Student: A phenylalanine surrounded by charged side chains marks this site on the target, a MurR/RpiR family transcriptional regulator from Alphaproteobacteria.

The target's sequence is: MTSSPERPASFDELCERLARDRHAMPKRLSQTAIYMVGHPDEVAFGTAATIAEAAGVQPSTLVRFAKSIGFDGFSDLQTLFRERLRDRNQSYEARLNALDHSSEGDEGRQLLKGLIAAGQDSLARLEQDFDSLAFERASTLLANAGTIYLCARRRAFPPLIQMRYAFAKLGIRSEICGSINGIDEDLLLMATPSDAAIVVSFLPYSDQTIAMARQLKDQGVPIAAITDSPLSPLVPLSEVCFQLTEADFAGFRTLAAAITLAMALTVSVADRRRRLSR

The starting design, a 93-residue minibinder, is: MEEVVRKFDRIADAFSAQFDDEGIKELFRRVRELIYRGAEKIDADGSLAQWVKDELLEDLFELALLYLLLIAEQGKESVYEEFERRAFRRFLN

Folding the sequences together gives this model.
Amino acid sequence: MTSSPERPASFDELCERLARDRHAMPKRLSQTAIYMVGHPDEVAFGTAATIAEAAGVQPSTLVRFAKSIGFDGFSDLQTLFRERLRDRNQSYEARLNALDHSSEGDEGRQLLKGLIAAGQDSLARLEQDFDSLAFERASTLLANAGTIYLCARRRAFPPLIQMRYAFAKLGIRSEICGSINGIDEDLLLMATPSDAAIVVSFLPYSDQTIAMARQLKDQGVPIAAITDSPLSPLVPLSEVCFQLTEADFAGFRTLAAAITLAMALTVSVADRRRRLSR
Amino acid sequence: MEEVVRKFDRIADAFSAQFDDEGIKELFRRVRELIYRGAEKIDADGSLAQWVKDELLEDLFELALLYLLLIAEQGKESVYEEFERRAFRRFLN
Repeated sequence: MTSSPERPASFDELCERLARDRHAMPKRLSQTAIYMVGHPDEVAFGTAATIAEAAGVQPSTLVRFAKSIGFDGFSDLQTLFRERLRDRNQSYEARLNALDHSSEGDEGRQLLKGLIAAGQDSLARLEQDFDSLAFERASTLLANAGTIYLCARRRAFPPLIQMRYAFAKLGIRSEICGSINGIDEDLLLMATPSDAAIVVSFLPYSDQTIAMARQLKDQGVPIAAITDSPLSPLVPLSEVCFQLTEADFAGFRTLAAAITLAMALTVSVADRRRRLSR
Repeated sequence: MEEVVRKFDRIADAFSAQFDDEGIKELFRRVRELIYRGAEKIDADGSLAQWVKDELLEDLFELALLYLLLIAEQGKESVYEEFERRAFRRFLN
């Protein structure tokens, strides 16, 4: 690099740049990037010393990292993580403000049109970025499983409940973990290497979802992950990983791509199961 | 439930240690106390499914983190009072 890159203007831009540039980074800087993307709250509130210890690097590595991406030092970079907190709060207010324009007129159509456009954008990116080899590997490992564990929390959960319904109708054994009942640990203890899991998590990554994935990996259960970055903490825990970028409209993020991928996997698993039982 | 509270405690402790101002530290303690009350109230609500409880806790946690930052920047009790009002409206009401 003959010149310093311009600094990212937002946390999202930082994550996109790190995902794009990760294979060109020295290992220590890549290690730092992985930690920071996965632990934005800790970075926002910690010190160089505590963050370096948690990331497994030296404090001087944090300074080098910050400078390599256009910041004057770690404290300067840290302000980006703090602005993330403000932006998230404003996103909630933006959603409420979008509804404040529900006076007379065709505002319902405008809302629907915006959400349709967001869904179309997400679906177009899904098609453009589709990894056929990953899809075949995920379909195979899921089709060979005795039980398919479906693990997600919060906004990542809905695609998996749709999969659970479809698997039940197709006679394919599956279990929901992480969002419906308080027995997740008991369910996960039953999982074996002859099973498989789908784990879904998007930034900010749920610590509980990552812990479930780690437990499954420790038990030898192969994982197909759906996430939003190659820097996601799910990547090193999974056998196969899909990265999705879901579009946003007025603070409302679509799940169109996630639901579509989940259903495509469901159909593929069912088709493979039918062929295997011949 | 306890994992979210422990994460908050760890972050709040690390942040508070960076300050000498007892007024700011006291406001941080009050934010933490409100988090504990909110977590207990959410956990005790038998009308809520567990996944709803988990989401409400995460939202309370995120709001509290924002206000730790704002208190650090402004050092005013009125900032804490704004946090209390927002938390009460959504989580403690």

How do they meet?

Tutor: Every structure and binding verdict here is computed, not measured. The binder's Ile11 and Phe15 on helix 1, with Leu65, Leu68 and Leu69 on helix 3, gather around that phenylalanine, target Phe45. Acidic side chains along helix 3 pair with target Arg86, Arg88, Arg153 and Arg154. Each step modifies the incumbent, the best design so far, and is judged against it.

Student: Is E3A+L70Y an improvement over the starting design?

Tutor: No, it's predicted to be on par. On helix 1, binder Glu3 rests against target Gln208, near the like charge of Asp207. Alanine removes that charge but also most of the contact. On helix 3, Tyr70 only grazes target Arg86, as leucine does. Binder Glu55 gains a salt bridge to target Arg154, with no evident net benefit.

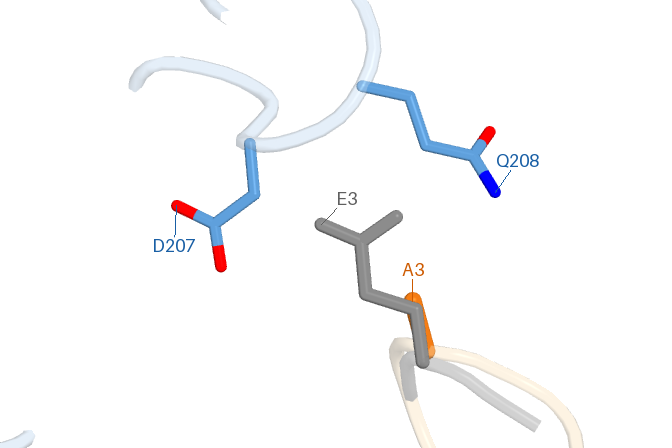
E3A beside target Asp207 and Gln208, with the old side chain gray, the new one orange and target residues blue. Throughout, dashed lines are the polar contacts of just the one model drawn; the text counts only contacts that most of the models share.

Student: Should E58K go into affinity maturation?

Tutor: No; it seems to undermine predicted binding. Binder Glu58, on helix 3, lies against target Arg154 and forms a salt bridge with it. Lysine gives up both interactions and merely brushes target Asp248. The binder shifts, bringing its Trp51 against target Leu111 and Phe249. A positive charge is probably unwelcome beside that arginine.

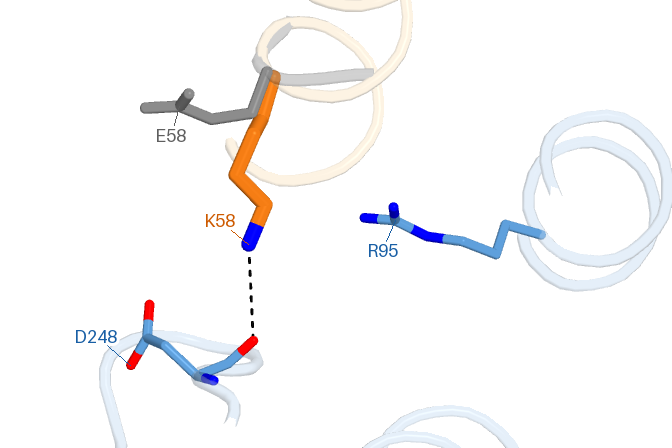
E58K with target Arg95 and Asp248, the old binder superimposed on the new pose.

Student: Is F15W+F61W a gain, a loss or neutral for binding?

Tutor: Neutral, as modelled. Binder Trp15 keeps phenylalanine's contact with target Phe45 and also reaches Arg82. On helix 3, Phe61 has no stable partner, whereas Trp61 leans on target Asp41 and hydrogen-bonds to it. Extra contacts need not make a better design, and the pair is left behind.

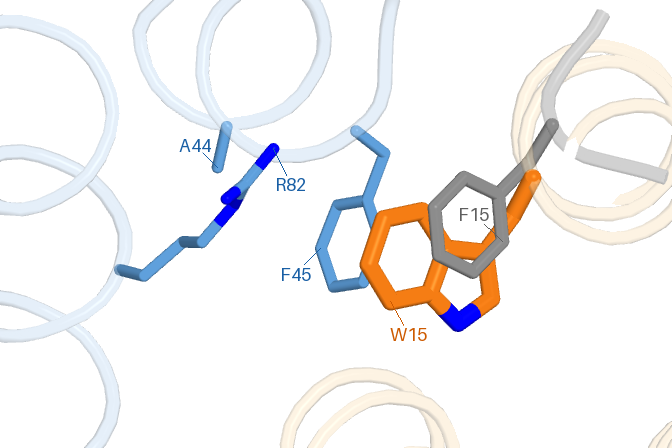
F15W with target Ala44, Phe45 and Arg82.

Student: Does W51F improve on the incumbent?

Tutor: No, predicted binding is about level. Binder Trp51, on helix 3, skims target Ser179 and Ile180, while the smaller phenylalanine skims Arg154. Neither ring settles against the target, which may be why the exchange matters little.

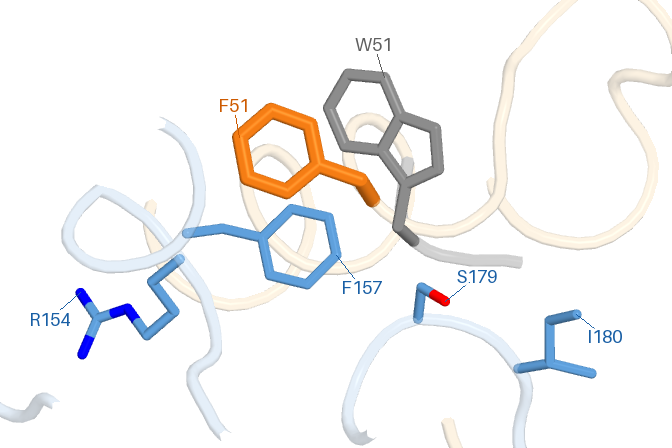
W51F with target Arg154, Phe157, Ser179 and Ile180.

Student: Should E55R+E73L be carried forward?

Tutor: No; predicted binding is far worse. On helix 3, binder Glu55 lies against target Arg154, but arginine turns to Gly251 and Phe252, hydrogen-bonding to the glycine's backbone. Further along the helix, Leu73 loses glutamate's salt bridge to target Arg86. Making the binder more positive plausibly suits this arginine-rich surface poorly, though this step cannot divide the blame between the substitutions.

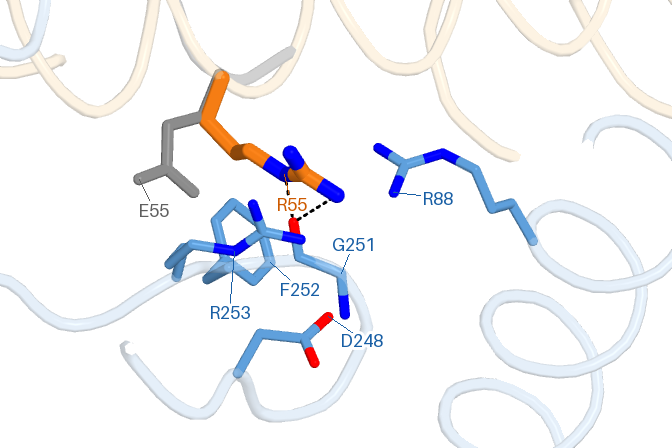
E55R with target Arg88, Asp248, Gly251, Phe252 and Arg253, the old binder superimposed on the new pose.

Student: How would you label L70F+E73I: gain, loss or neutral?

Tutor: A predicted loss. Binder Phe70 lacks even leucine's faint contact with target Arg86, and Ile73 replaces the salt bridge to that arginine with a glancing touch. The missing bridge is the likelier cause, although both positions change. A new bridge from binder Lys7 to target Asp41 apparently fails to compensate.

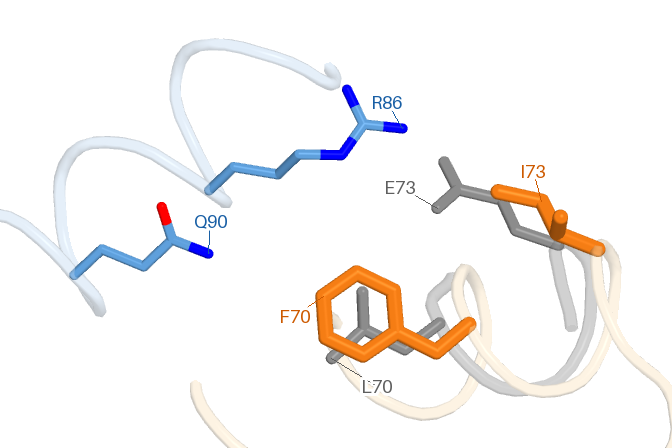
L70F+E73I with target Arg86 and Gln90.

Student: Is E73V alone an improvement?

Tutor: No, it's a predicted step backward. Valine makes no lasting target contact where binder Glu73 pairs with target Arg86. This substitution isolates the position, and since every variant with a hydrophobic residue here fares worse, the charge pair appears to matter.

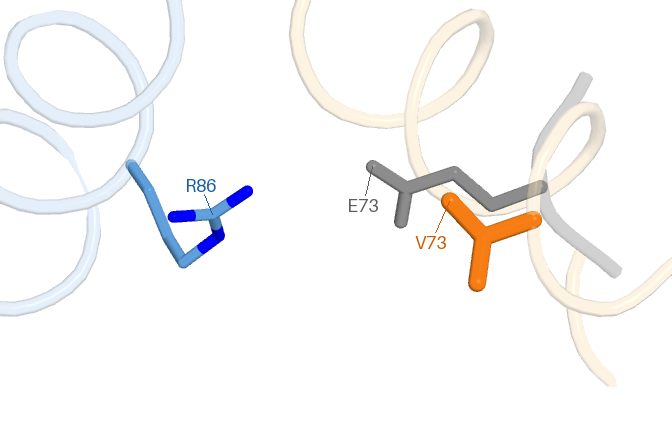
E73V with target Arg86.

Student: Does L69I belong in affinity maturation?

Tutor: It's optional; modelled binding seems unaffected. Binder Leu69 nestles against target Phe45, Arg82 and Arg86, and isoleucine keeps Phe45 and Arg82. Elsewhere, binder Ile11 loses contact with target Glu42, and binder Glu58 loses its salt bridge to target Arg154. Preserving hydrophobic cover over Phe45 may be enough. The incumbent keeps leucine.

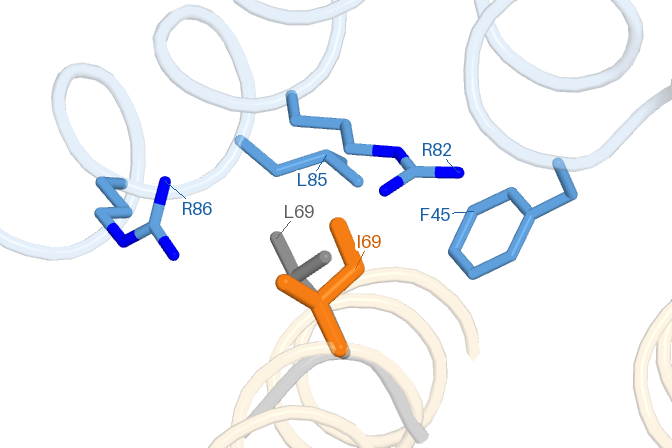
L69I with target Phe45, Arg82, Leu85 and Arg86.

Student: Gain, loss or neutral for E55L?

Tutor: Neutral, by prediction. Binder Leu55 rests against target Arg154 just as glutamate does. Arginine has a hydrocarbon stretch as well as a charged tip, so an uncharged neighbour can lie along it. A negative charge seems dispensable at this position.

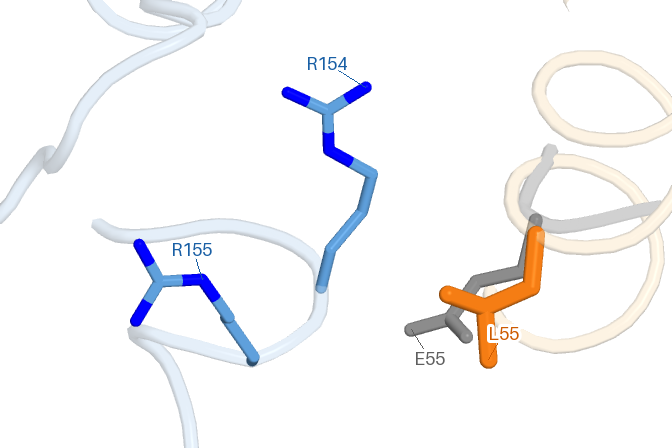
E55L with target Arg154 and Arg155.

Student: Is L63F better than the incumbent?

Tutor: No, the two are computed to be comparable. On binder helix 3, leucine and phenylalanine alike scarcely reach target Asn89, so the larger ring seems to find nothing more to grip. The starting design remains the incumbent.

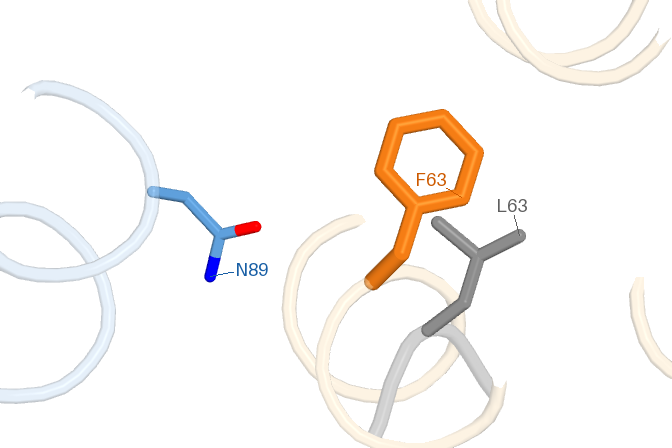
L63F with target Asn89.

Student: Should W51Y go into affinity maturation?

Tutor: Yes; it seems to boost predicted binding, and this variant becomes the incumbent. Where binder Trp51 only brushes target Ser179 and Ile180, tyrosine settles against Phe157. Binder Gln50 and Asp54 also gain packing against target Ser179 and Arg154, respectively. Since phenylalanine brings no benefit here, the hydroxyl may help seat the smaller ring, though the contacts reveal no hydrogen-bond partner for it.

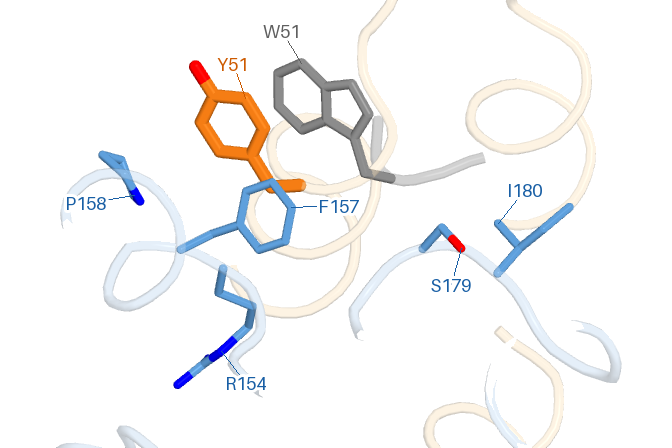
W51Y with target Arg154, Phe157, Pro158, Ser179 and Ile180.

Student: Which label fits Y51L+L63R?

Tutor: Loss, in predicted binding. Binder Leu51 gives up tyrosine's contact with target Phe157 and only grazes Arg154 and Pro158. Arg63 reaches target Tyr92, where leucine hardly meets Asn89. Binder Glu55 also loses a hydrogen bond to the backbone of target Arg155, and binder Leu68 leaves target Phe45. Removing the ring is a plausible cause, but the added positive charge could contribute. Tyr51 stays.

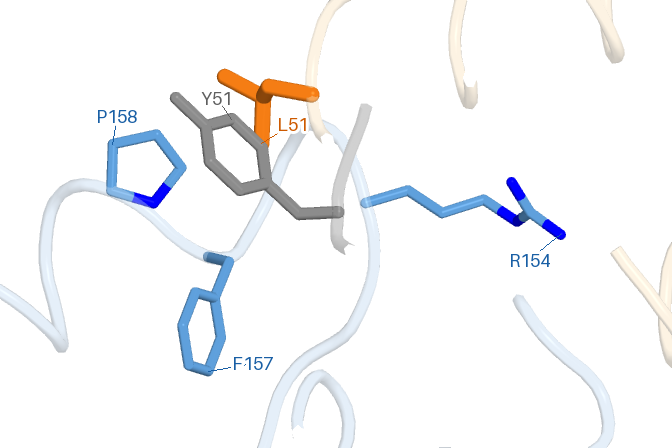
Y51L with target Arg154, Phe157 and Pro158.

Student: Is Q18S an improvement over the incumbent?

Tutor: No, it's a predicted setback. On helix 1, binder Gln18 hydrogen-bonds to the backbone of target Phe45 and lies against Thr47. Serine keeps neither contact. It is polar too, but probably too short to span the gap.

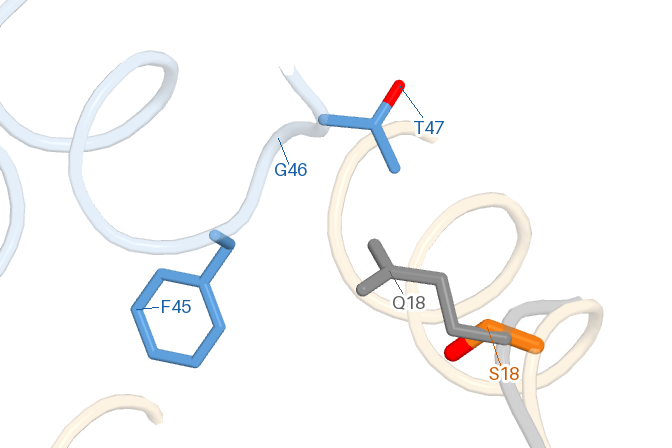
Q18S with target Phe45, Gly46 and Thr47.

Student: Should F15L+L68K be taken forward?

Tutor: No; it's expected to weaken binding greatly. Binder Leu15 still meets target Phe45, though without phenylalanine's aromatic ring, while Lys68 abandons leucine's contact with that same residue. Burying a charge is costly, so lysine probably disrupts the hydrophobic cluster, but the smaller side chain at position 15 may share responsibility.

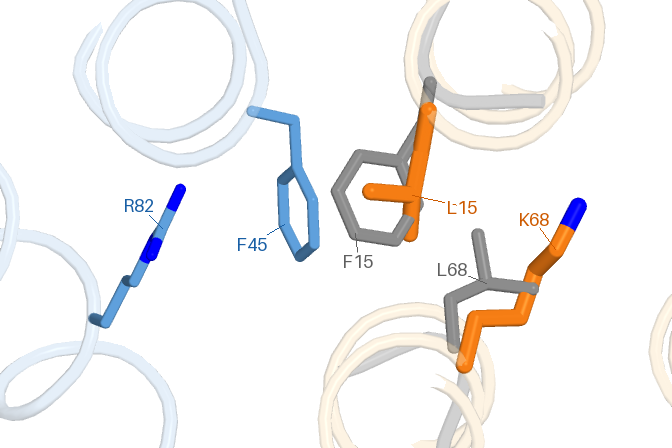
F15L+L68K with target Phe45 and Arg82.

Student: Is A14V+E58Q a gain, a loss or neutral?

Tutor: A predicted gain, giving a new incumbent. On helix 1, binder Ala14 has no consistent contact, whereas the larger valine reaches target Thr50. Gln58 lies against target Arg154, as glutamate does in the preceding incumbent, and binder Lys7 gains a salt bridge to target Asp207. Valine may fill a gap while glutamine preserves packing, but neither substitution can be credited alone.

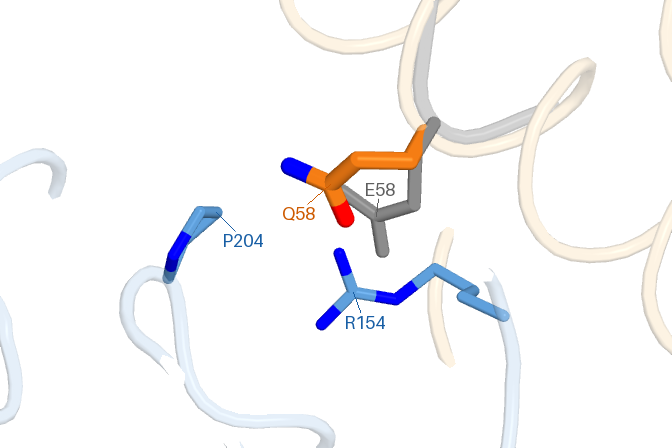
E58Q with target Arg154 and Pro204.

Student: Which design is best overall?

Tutor: The one carrying A14V+W51Y+E58Q. It is predicted to bind far better than the start, and its interface is modelled with confidence.

Its sequence is: MEEVVRKFDRIADVFSAQFDDEGIKELFRRVRELIYRGAEKIDADGSLAQYVKDELLQDLFELALLYLLLIAEQGKESVYEEFERRAFRRFLN

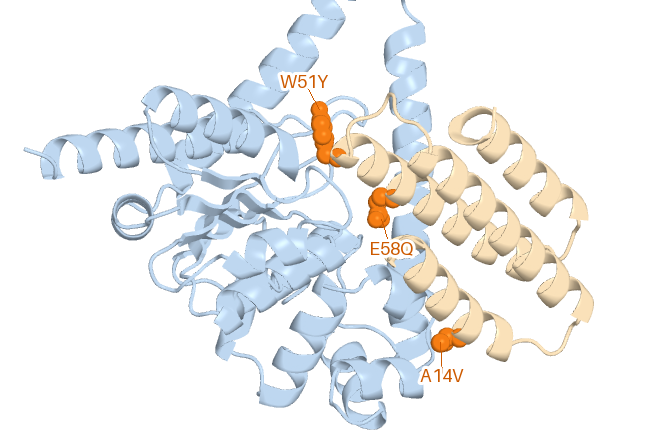
The final complex, with the target pale blue, the binder pale orange and the A14V+W51Y+E58Q side chains as orange spheres.

Student: What does this target want from a binder?

Tutor: The predictions favor a hydrophobic cluster around target Phe45, built from binder Ile11, Phe15, Leu65, Leu68 and Leu69, with isoleucine tolerated at 69. Beside it, they favor a polar side chain long enough to reach the target's backbone, as Gln18 does. At binder position 51, tyrosine against target Phe157 does best among the residues tried, and Val14 and Gln58 are favored as a pair.

Charge matters selectively. Binder Glu73 is worth keeping opposite target Arg86, while positions 55 and 58 can meet target Arg154 without a charge. Binder Asp54 and Glu62 pair with target Arg153 and Arg88, though no step tests them.

The predictions argue against lysine at 58, hydrophobic residues at 73 and shortening Gln18 to serine. Positive charges at 55, 63 and 68, and leucine at 15 or 51, also look risky, although that evidence comes only from paired substitutions.